Designing a minibinder against a Bacteroidales polyketide cyclase

The target, a polyketide cyclase from Bacteroidales or possibly one domain of it: MDKQIKSTICATLNCNIQTVWKVVTSLNDYSWRSDIVSISFSDKRHFTERNSDDIITHFIVRVFEPYSQYSFDLDNKNLYGTWTGYFKQVDTKTEIKFIEMISVKKWWLYPFAKWYLKKQQKQYVSDLQRKCERYE

The starting binder, 70 residues long: VPSSSEISDALIRLLKALVARFLRRHNDGDDDGDDDDEEEREIIEEFIEFLRQHPDLTADELDEIIQFLQ

Computed backbone of the complex, before any changes:
Amino acid sequence: MDKQIKSTICATLNCNIQTVWKVVTSLNDYSWRSDIVSISFSDKRHFTERNSDDIITHFIVRVFEPYSQYSFDLDNKNLYGTWTGYFKQVDTKTEIKFIEMISVKKWWLYPFAKWYLKKQQKQYVSDLQRKCERYE
Amino acid sequence: VPSSSEISDALIRLLKALVARFLRRHNDGDDDGDDDDEEEREIIEEFIEFLRQHPDLTADELDEIIQFLQ
């Protein structure tokens, strides 16, 4: 097995789970994301993201269990792996846990990928929190 | 003609500067300055240690690293 980077983020969002699920799984509305330029998709299982550095990442959905679990494989020129999101309603709020398991395609990318994944997870959750505040 | 030690030191200084520039370029400027400086230093040191553990680094790999950081 290749050496993998595991990066996990947990948060509590001030939105109900139906709203959080819709925001996270939408391929049409990505305006809340500050880290990407666009999403393109051929079907619900296959989509791509283009980021601000013009890197295109390809995604294949593996798990789609509404209001519970969303998971996909990801691949770009620098890295590949999996993203898994767990969702749980707690009273009026939503608890989330997002896990990335990532391998780098070149050994010298490892420390940059560690830093990038941590920063990207923080940005993603910050953007998600901001989007959720608009609903309330 | 510079010695191998002098080339190695100059290369390390160049790579540290490139990594610092790369990290600042991917920072959107809303972070606090103290955490960013410490994190930047930690990443730079980790990267240099990675290079020391790979003494067979090729010229092609070095060129790829520099290209990535620019």

The site is a helical stretch of the target rich in nonpolar side chains, including W107, W108, L109, P111, F112 and W115, with the charged D53, K106 and K119 nearby. All three binder helices touch it. Substitutions are always in the binder, and the partners they contact belong to the target. All structures and binding effects described here are computed, and none has been measured.

Problem. In helix 3, binder residue E61 lies against the target's W107 and hydrogen-bonds to it. What does E61Y do?

Solution. It is predicted to destabilize the complex greatly, leaving no reliable binding pose. A bulky phenol probably cannot reproduce the carboxylate's hydrogen bond in the same space.

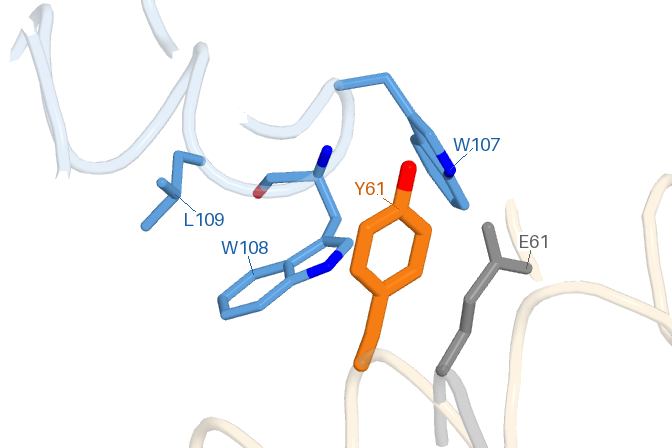
E61Y is overlaid on the earlier pose, with the old side chain gray, the new one orange, and target W107, W108 and L109 blue. The close-ups each come from a single predicted structure, whose polar contacts are dashed; the text goes by what most predictions agree on, which may be fewer bonds.

Problem. E46 in helix 2 touches P111 and forms a salt bridge with K114, loop residue H54 touches W107, and E64 in helix 3 pairs with K106. How do E46Q, H54F and E64M fare together?

Solution. The variant ranks far lower, and its placement is uncertain. Removing both salt-bridging charges may contribute, though the substitutions cannot be judged separately.

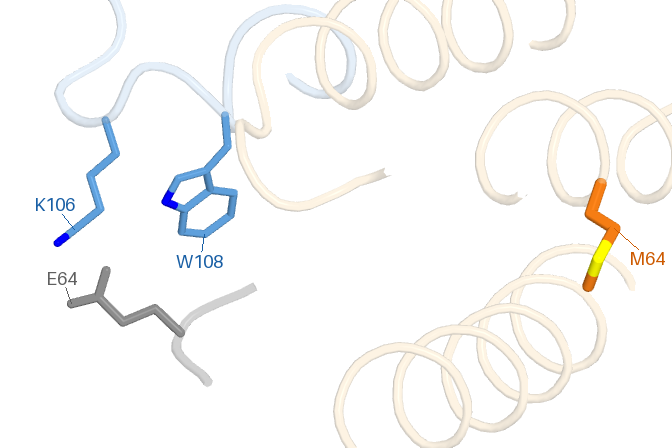
E64M is overlaid on the earlier pose near target K106 and W108.

Problem. F47 in helix 2 rests on the target's P111 and F112. What follows from F47H?

Solution. Affinity is expected to fall sharply, and no dependable pose emerges. Histidine is smaller and more polar than phenylalanine, so it likely covers these nonpolar rings poorly.

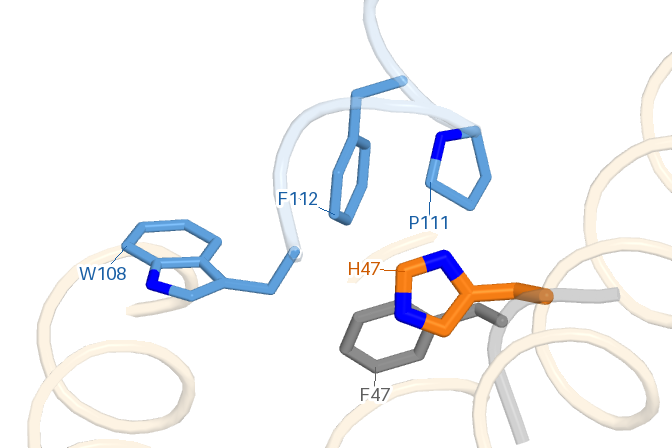
F47H is shown with target W108, P111 and F112.

Problem. E46 contacts P111 and K114, while in helix 3, I65 touches W108 and F68 spans W108, L109 and F112. What happens with E46I, I65V and F68Y?

Solution. The combination is computed to be highly unfavorable, with no clear binding mode. A lost charge, a shorter side chain or a hydroxyl among nonpolar groups could each be responsible.

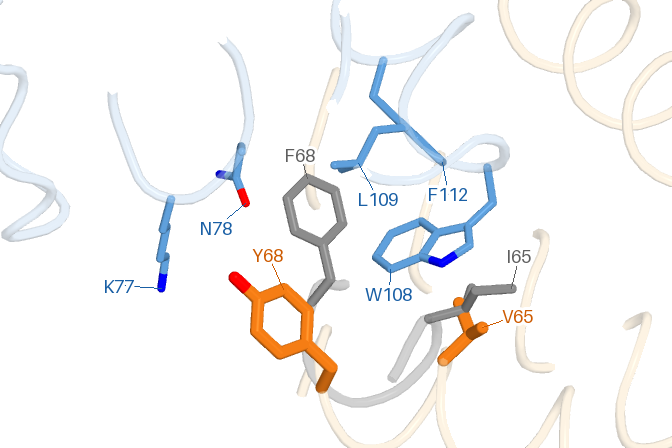
F68Y and I65V are superimposed on the earlier pose by target N78, W108, L109 and F112.

Problem. Loop residue G29 has no steady partner, F50 in helix 2 meets W107, Y110 and P111, and H54 touches W107. Where do G29S, F50L and H54R leave the design?

Solution. It ranks much lower and cannot be placed reliably. Replacing two rings beside W107 plausibly loosens the packing there.

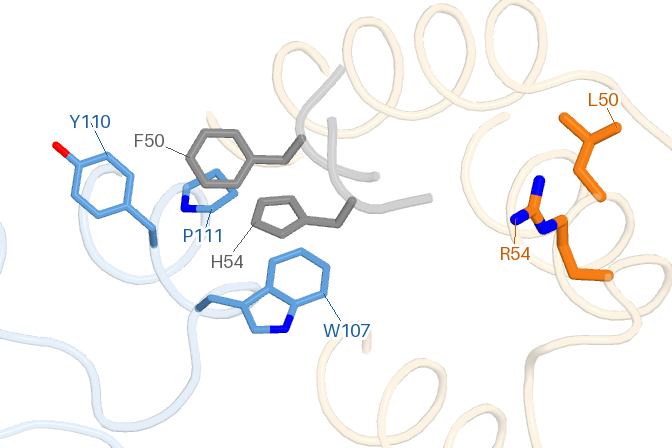
F50L and H54R are overlaid on the earlier pose beside target W107, Y110 and P111.

Problem. I43 in helix 2 touches only the target's W115. What is the effect of I43F?

Solution. It is expected to enhance affinity greatly, and this variant becomes the current lead. F43 reaches P111 and F112 as well as W115, and F50 gains contact with W108. The broad ring probably fills space that isoleucine leaves open, which appears to outweigh E46 losing its P111 contact and K114 salt bridge.

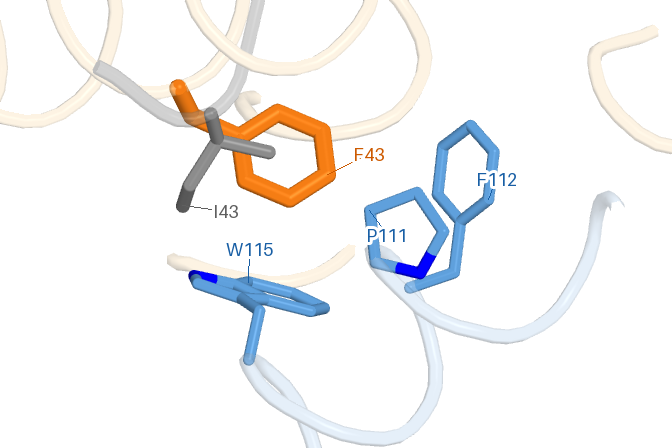
I43F is shown with target P111, F112 and W115.

Problem. In the current lead, F22 in helix 1 touches F112, F50 meets W107, W108 and P111, and H54 touches W107. What comes of F22W, F50L and H54R?

Solution. They are predicted to destabilize the complex severely, and the pose is unresolved. The recurrence of F50L and H54R casts suspicion on that pair without isolating either.

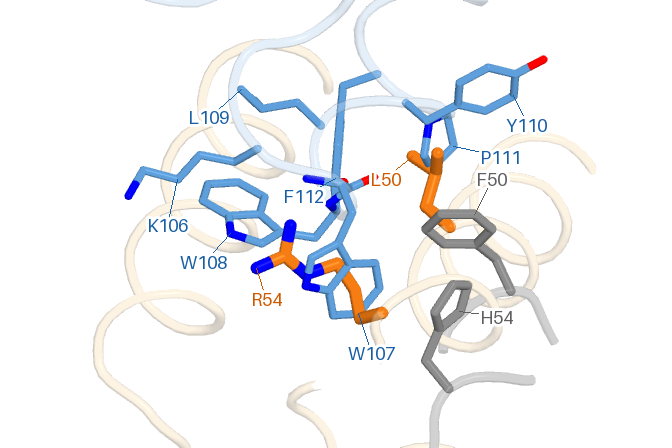
F50L and H54R are placed on the earlier pose among target residues including W107, W108 and P111.

Problem. I12 in helix 1 makes no lasting target contact, F43 covers P111, F112 and W115, and H54 lies against W107. How does a variant with I12R, F43V and H54R compare?

Solution. It ranks far below the current lead, without a trustworthy pose. Valine likely lacks the reach of F43, although either arginine could also matter.

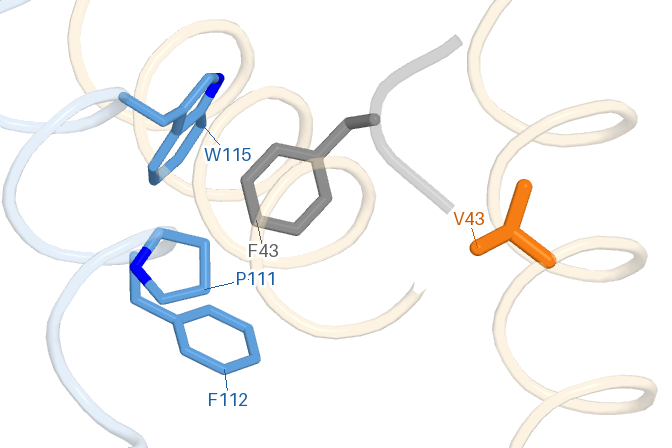
F43V is overlaid on the earlier pose near target P111, F112 and W115.

Problem. L23 in helix 1 touches W115, loop residue D30 has no steady partner, and F68 covers W108, L109 and F112. What do L23K, D30S and F68I do?

Solution. They are expected to reduce affinity markedly, and no convincing arrangement appears. A charge beside W115 and the loss of a ring at 68 may both disrupt nonpolar packing.

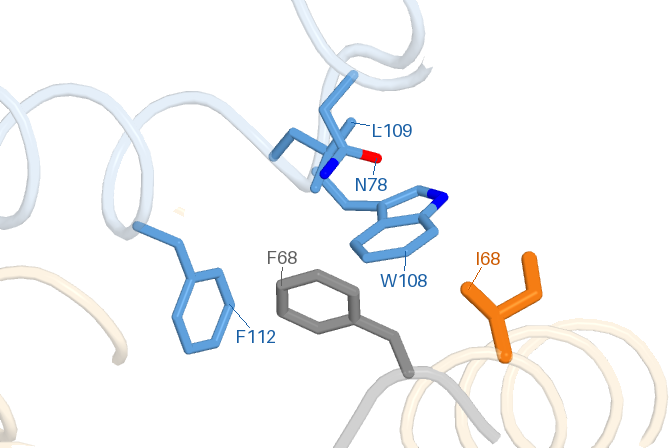
F68I is superimposed on the earlier pose by target W108, L109 and F112.

Problem. L23 contacts W115, D30 has no regular contact, and L69 in helix 3 touches F112. How do L23M, D30N and L69F turn out?

Solution. The variant ranks lower. M23 and F69 keep the same partners, but binder residues V19 and F47 lose F112, and H26 loses W115. The new side chains may nudge their neighbors away from the target.

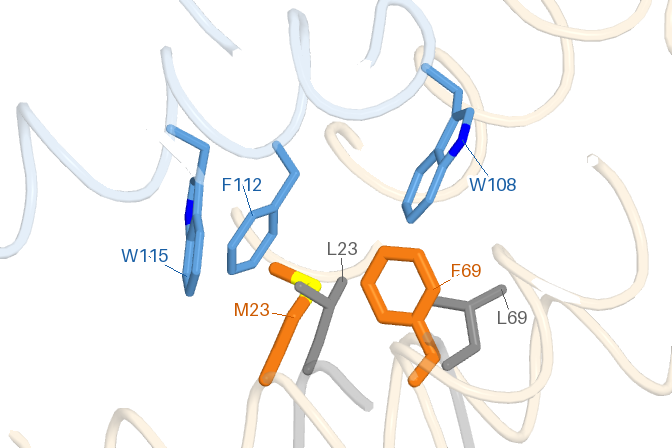
L69F and L23M are shown with target W108, F112 and W115.

Problem. F68 lies across the target's W108, L109 and F112. What does F68N do alone?

Solution. It is computed to be strongly unfavorable, with no settled pose. A small polar amide presumably cannot replace a ring that covers this hydrophobic patch.

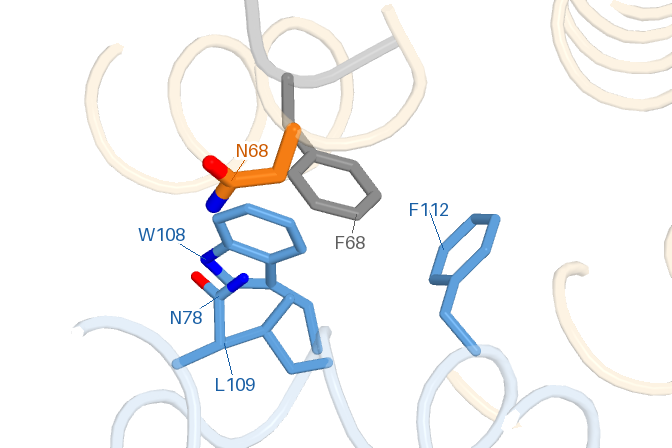
F68N is overlaid on the earlier pose beside target N78, W108, L109 and F112.

Problem. F22 touches F112, while D28 in the loop and E40 in helix 2 lack steady partners. What results from F22W, D28M and E40H?

Solution. Together they are predicted to stabilize the complex, and all three join I43F in the current lead. W22 spans F112 and W115, M28 lies against Y116, K119 and Q120, and H40 only grazes W115. Binder E39 gains a hydrogen bond to W115 and a salt bridge to K119, while H26 picks up Y116 and loses a backbone hydrogen bond to K119. Wider nonpolar coverage by W22 and M28 is a plausible reason, but no single substitution can be credited.

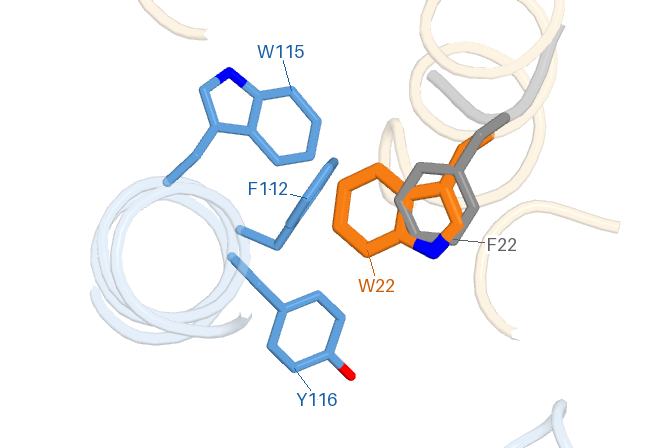
F22W is shown with target F112, W115 and Y116.

Problem. D30 still lacks a partner, and F43 covers P111, F112 and W115. E64 now lies against K106 and W108, with a salt bridge to the first and a hydrogen bond to the second. What about D30M, F43Y and E64L?

Solution. A steep drop in affinity is expected, and the pose is uncertain. Tyrosine may bury an unpaired hydroxyl, and leucine cannot make the polar bonds of E64.

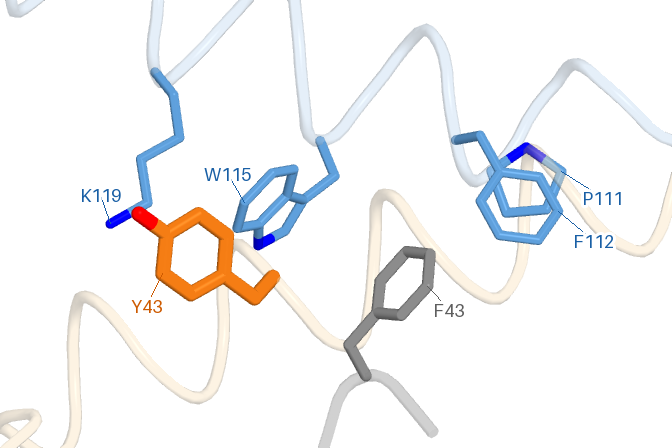
F43Y is placed on the earlier pose near target P111, F112, W115 and K119.

Problem. L23 touches W115, E61 hydrogen-bonds to W107, and E64 bonds with K106 and W108. How do L23Q, E61L and E64L compare with the current lead?

Solution. The variant ranks far lower, with no reliable placement. Tryptophan offers both a nonpolar face and an NH donor, and these substitutions probably mismatch both, adding polarity at 23 while removing acceptors at 61 and 64.

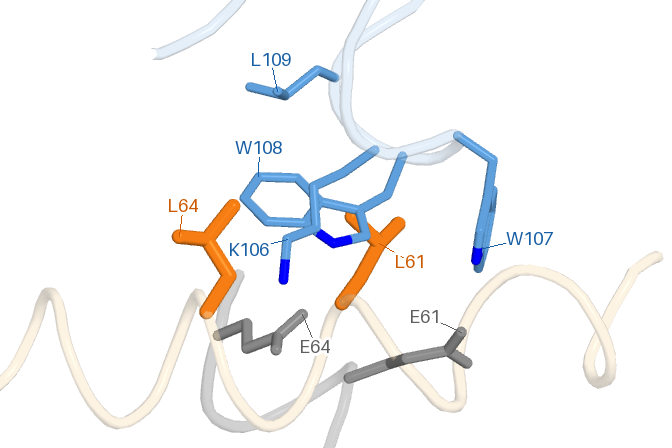
E64L and E61L are overlaid on the earlier pose by target K106, W107 and W108.

Problem. L23 rests on W115, E39 in helix 2 bonds with W115 and K119, and I65 touches W108. What follows from L23A, E39D and I65W?

Solution. The set is computed to be very unfavorable, and no clear pose results. Alanine and aspartate may fall short of their partners, while tryptophan may crowd W108.

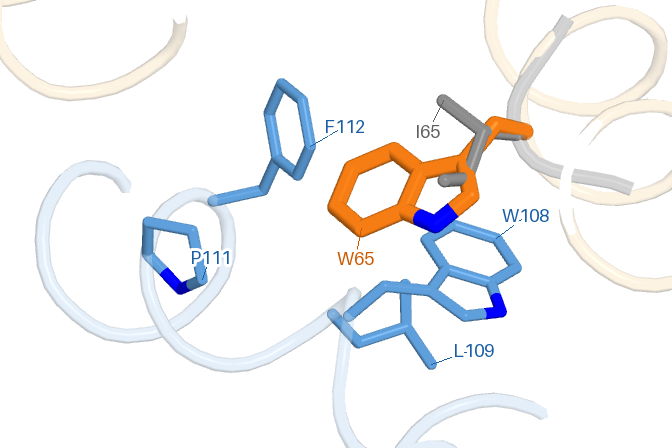
I65W is superimposed on the earlier pose near target W108, L109, P111 and F112.

Problem. M28 meets Y116, K119 and Q120, F43 meets P111, F112 and W115, and F50 meets W107, W108 and P111. What happens with M28G, F43V and F50L?

Solution. They are predicted to destabilize the complex greatly, leaving its geometry in doubt. Each shrinks a side chain, which likely thins the packing across the site.

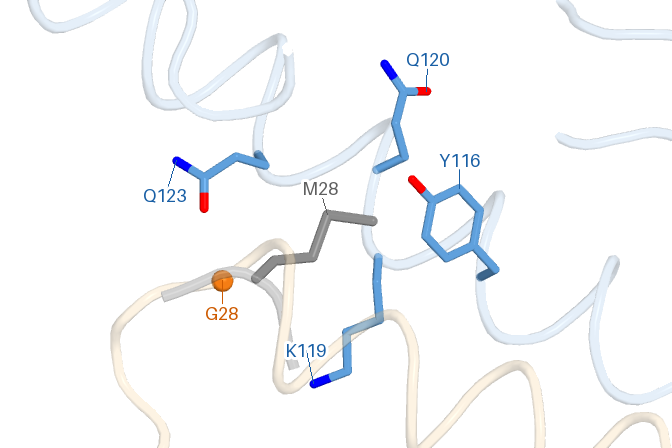
M28G is overlaid on the earlier pose beside target Y116, K119, Q120 and Q123.

Problem. F50 sits against the target's W107, W108 and P111. What does F50L do by itself?

Solution. It is expected to reduce affinity sharply. L50 keeps W107 and P111 but loses W108. Farther away, H26 loses its hydrogen bond to the target's D53, and E39 loses its bonds to W115 and K119. The ring may therefore help seat the whole binder, and its loss could account for much of the decline in earlier variants containing F50L.

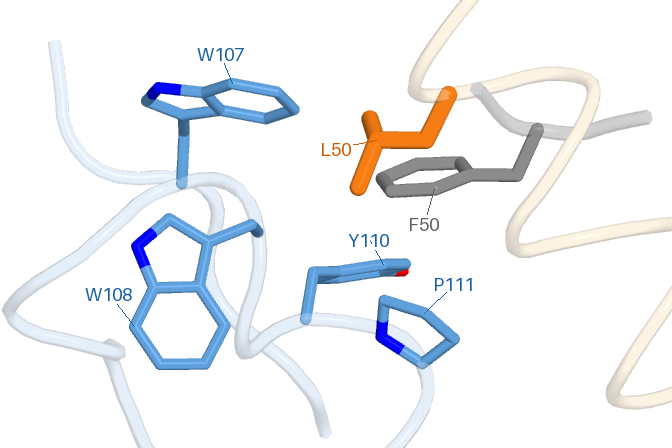
F50L is shown with target W107, W108, Y110 and P111.

Problem. L23 touches W115, F43 covers P111, F112 and W115, and F50 covers W107, W108 and P111. Where do L23H, F43L and F50L rank?

Solution. The variant ranks far lower and has no dependable pose. F50L alone could explain this, so little can be concluded about the other two.

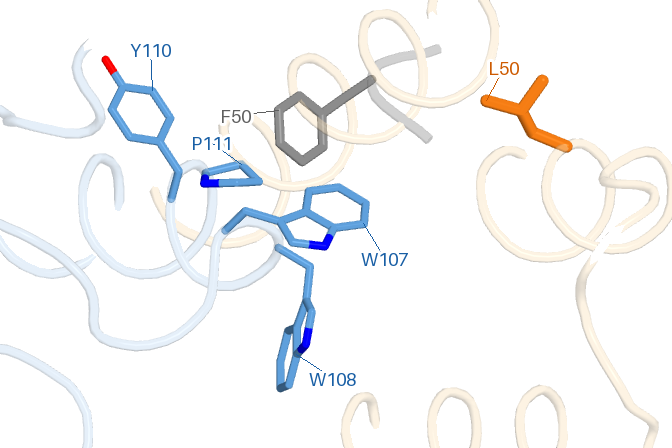
F50L is placed on the earlier pose by target W107, W108, Y110 and P111.

Problem. M28 contacts Y116, K119 and Q120, D30 has no steady partner, and E64 bonds with K106 and W108. What is the effect of M28I, D30A and E64R?

Solution. The combination is computed to be unfavorable. I28 keeps Y116 and Q120 and trades K119 for Q123, which also gains a backbone hydrogen bond from binder G29. A30 remains without a partner, and R64 merely brushes W108. Reversing the charge beside K106 probably costs more than the loop gains, though that substitution is not isolated.

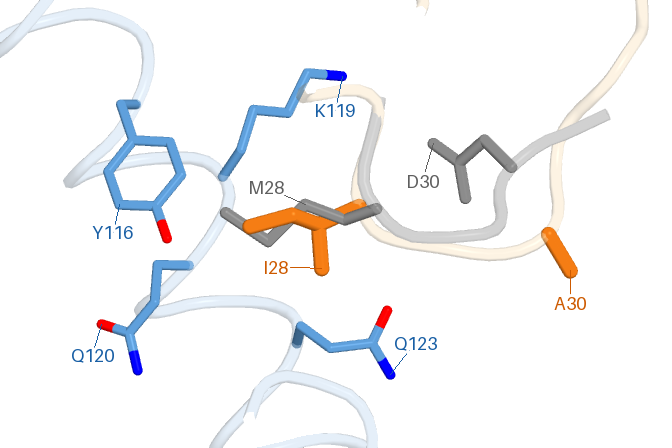
M28I and D30A are shown with target Y116, K119, Q120 and Q123.

The best design overall carries F22W, D28M, E40H and I43F. It ranks far higher than the start, and its interface is predicted with confidence.

Its sequence: VPSSSEISDALIRLLKALVARWLRRHNMGDDDGDDDDEEHREFIEEFIEFLRQHPDLTADELDEIIQFLQ

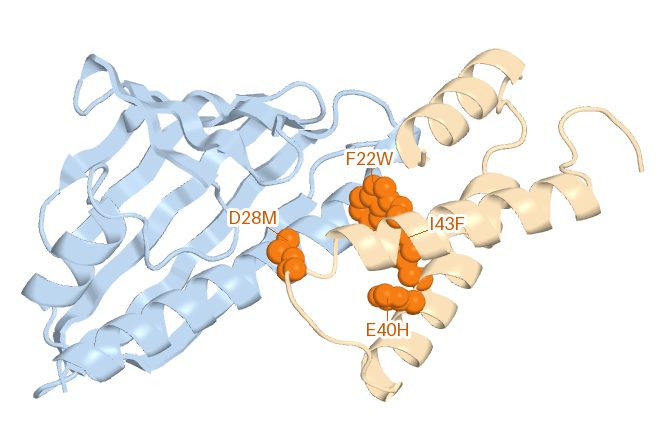
The final complex has the target in pale blue and the binder in pale orange, with side chains that differ from the start as orange spheres.

The predictions favor a binder that meets this target's rings with rings of its own. Single substitutions support phenylalanine at binder positions 43 and 47 over the target's P111 and F112, at 50 against W107, W108 and P111, and at 68 against W108, L109 and F112. Binder residues V19, L23, L51, H54, L57, I65 and L69 complete the packing. W22 and M28 extend it toward the target's W115 and Y116, although they are favored only as part of a group.

Around this nonpolar center, the predictions favor keeping polar partners: binder E61 for the target's W107, E64 for K106 and W108, E39 for W115 and K119, and H26 for D53. Of these, only E61 is varied alone. The predictions argue against shrinking the central phenylalanines or making them polar and, more tentatively, against trading these glutamates for nonpolar or positive side chains.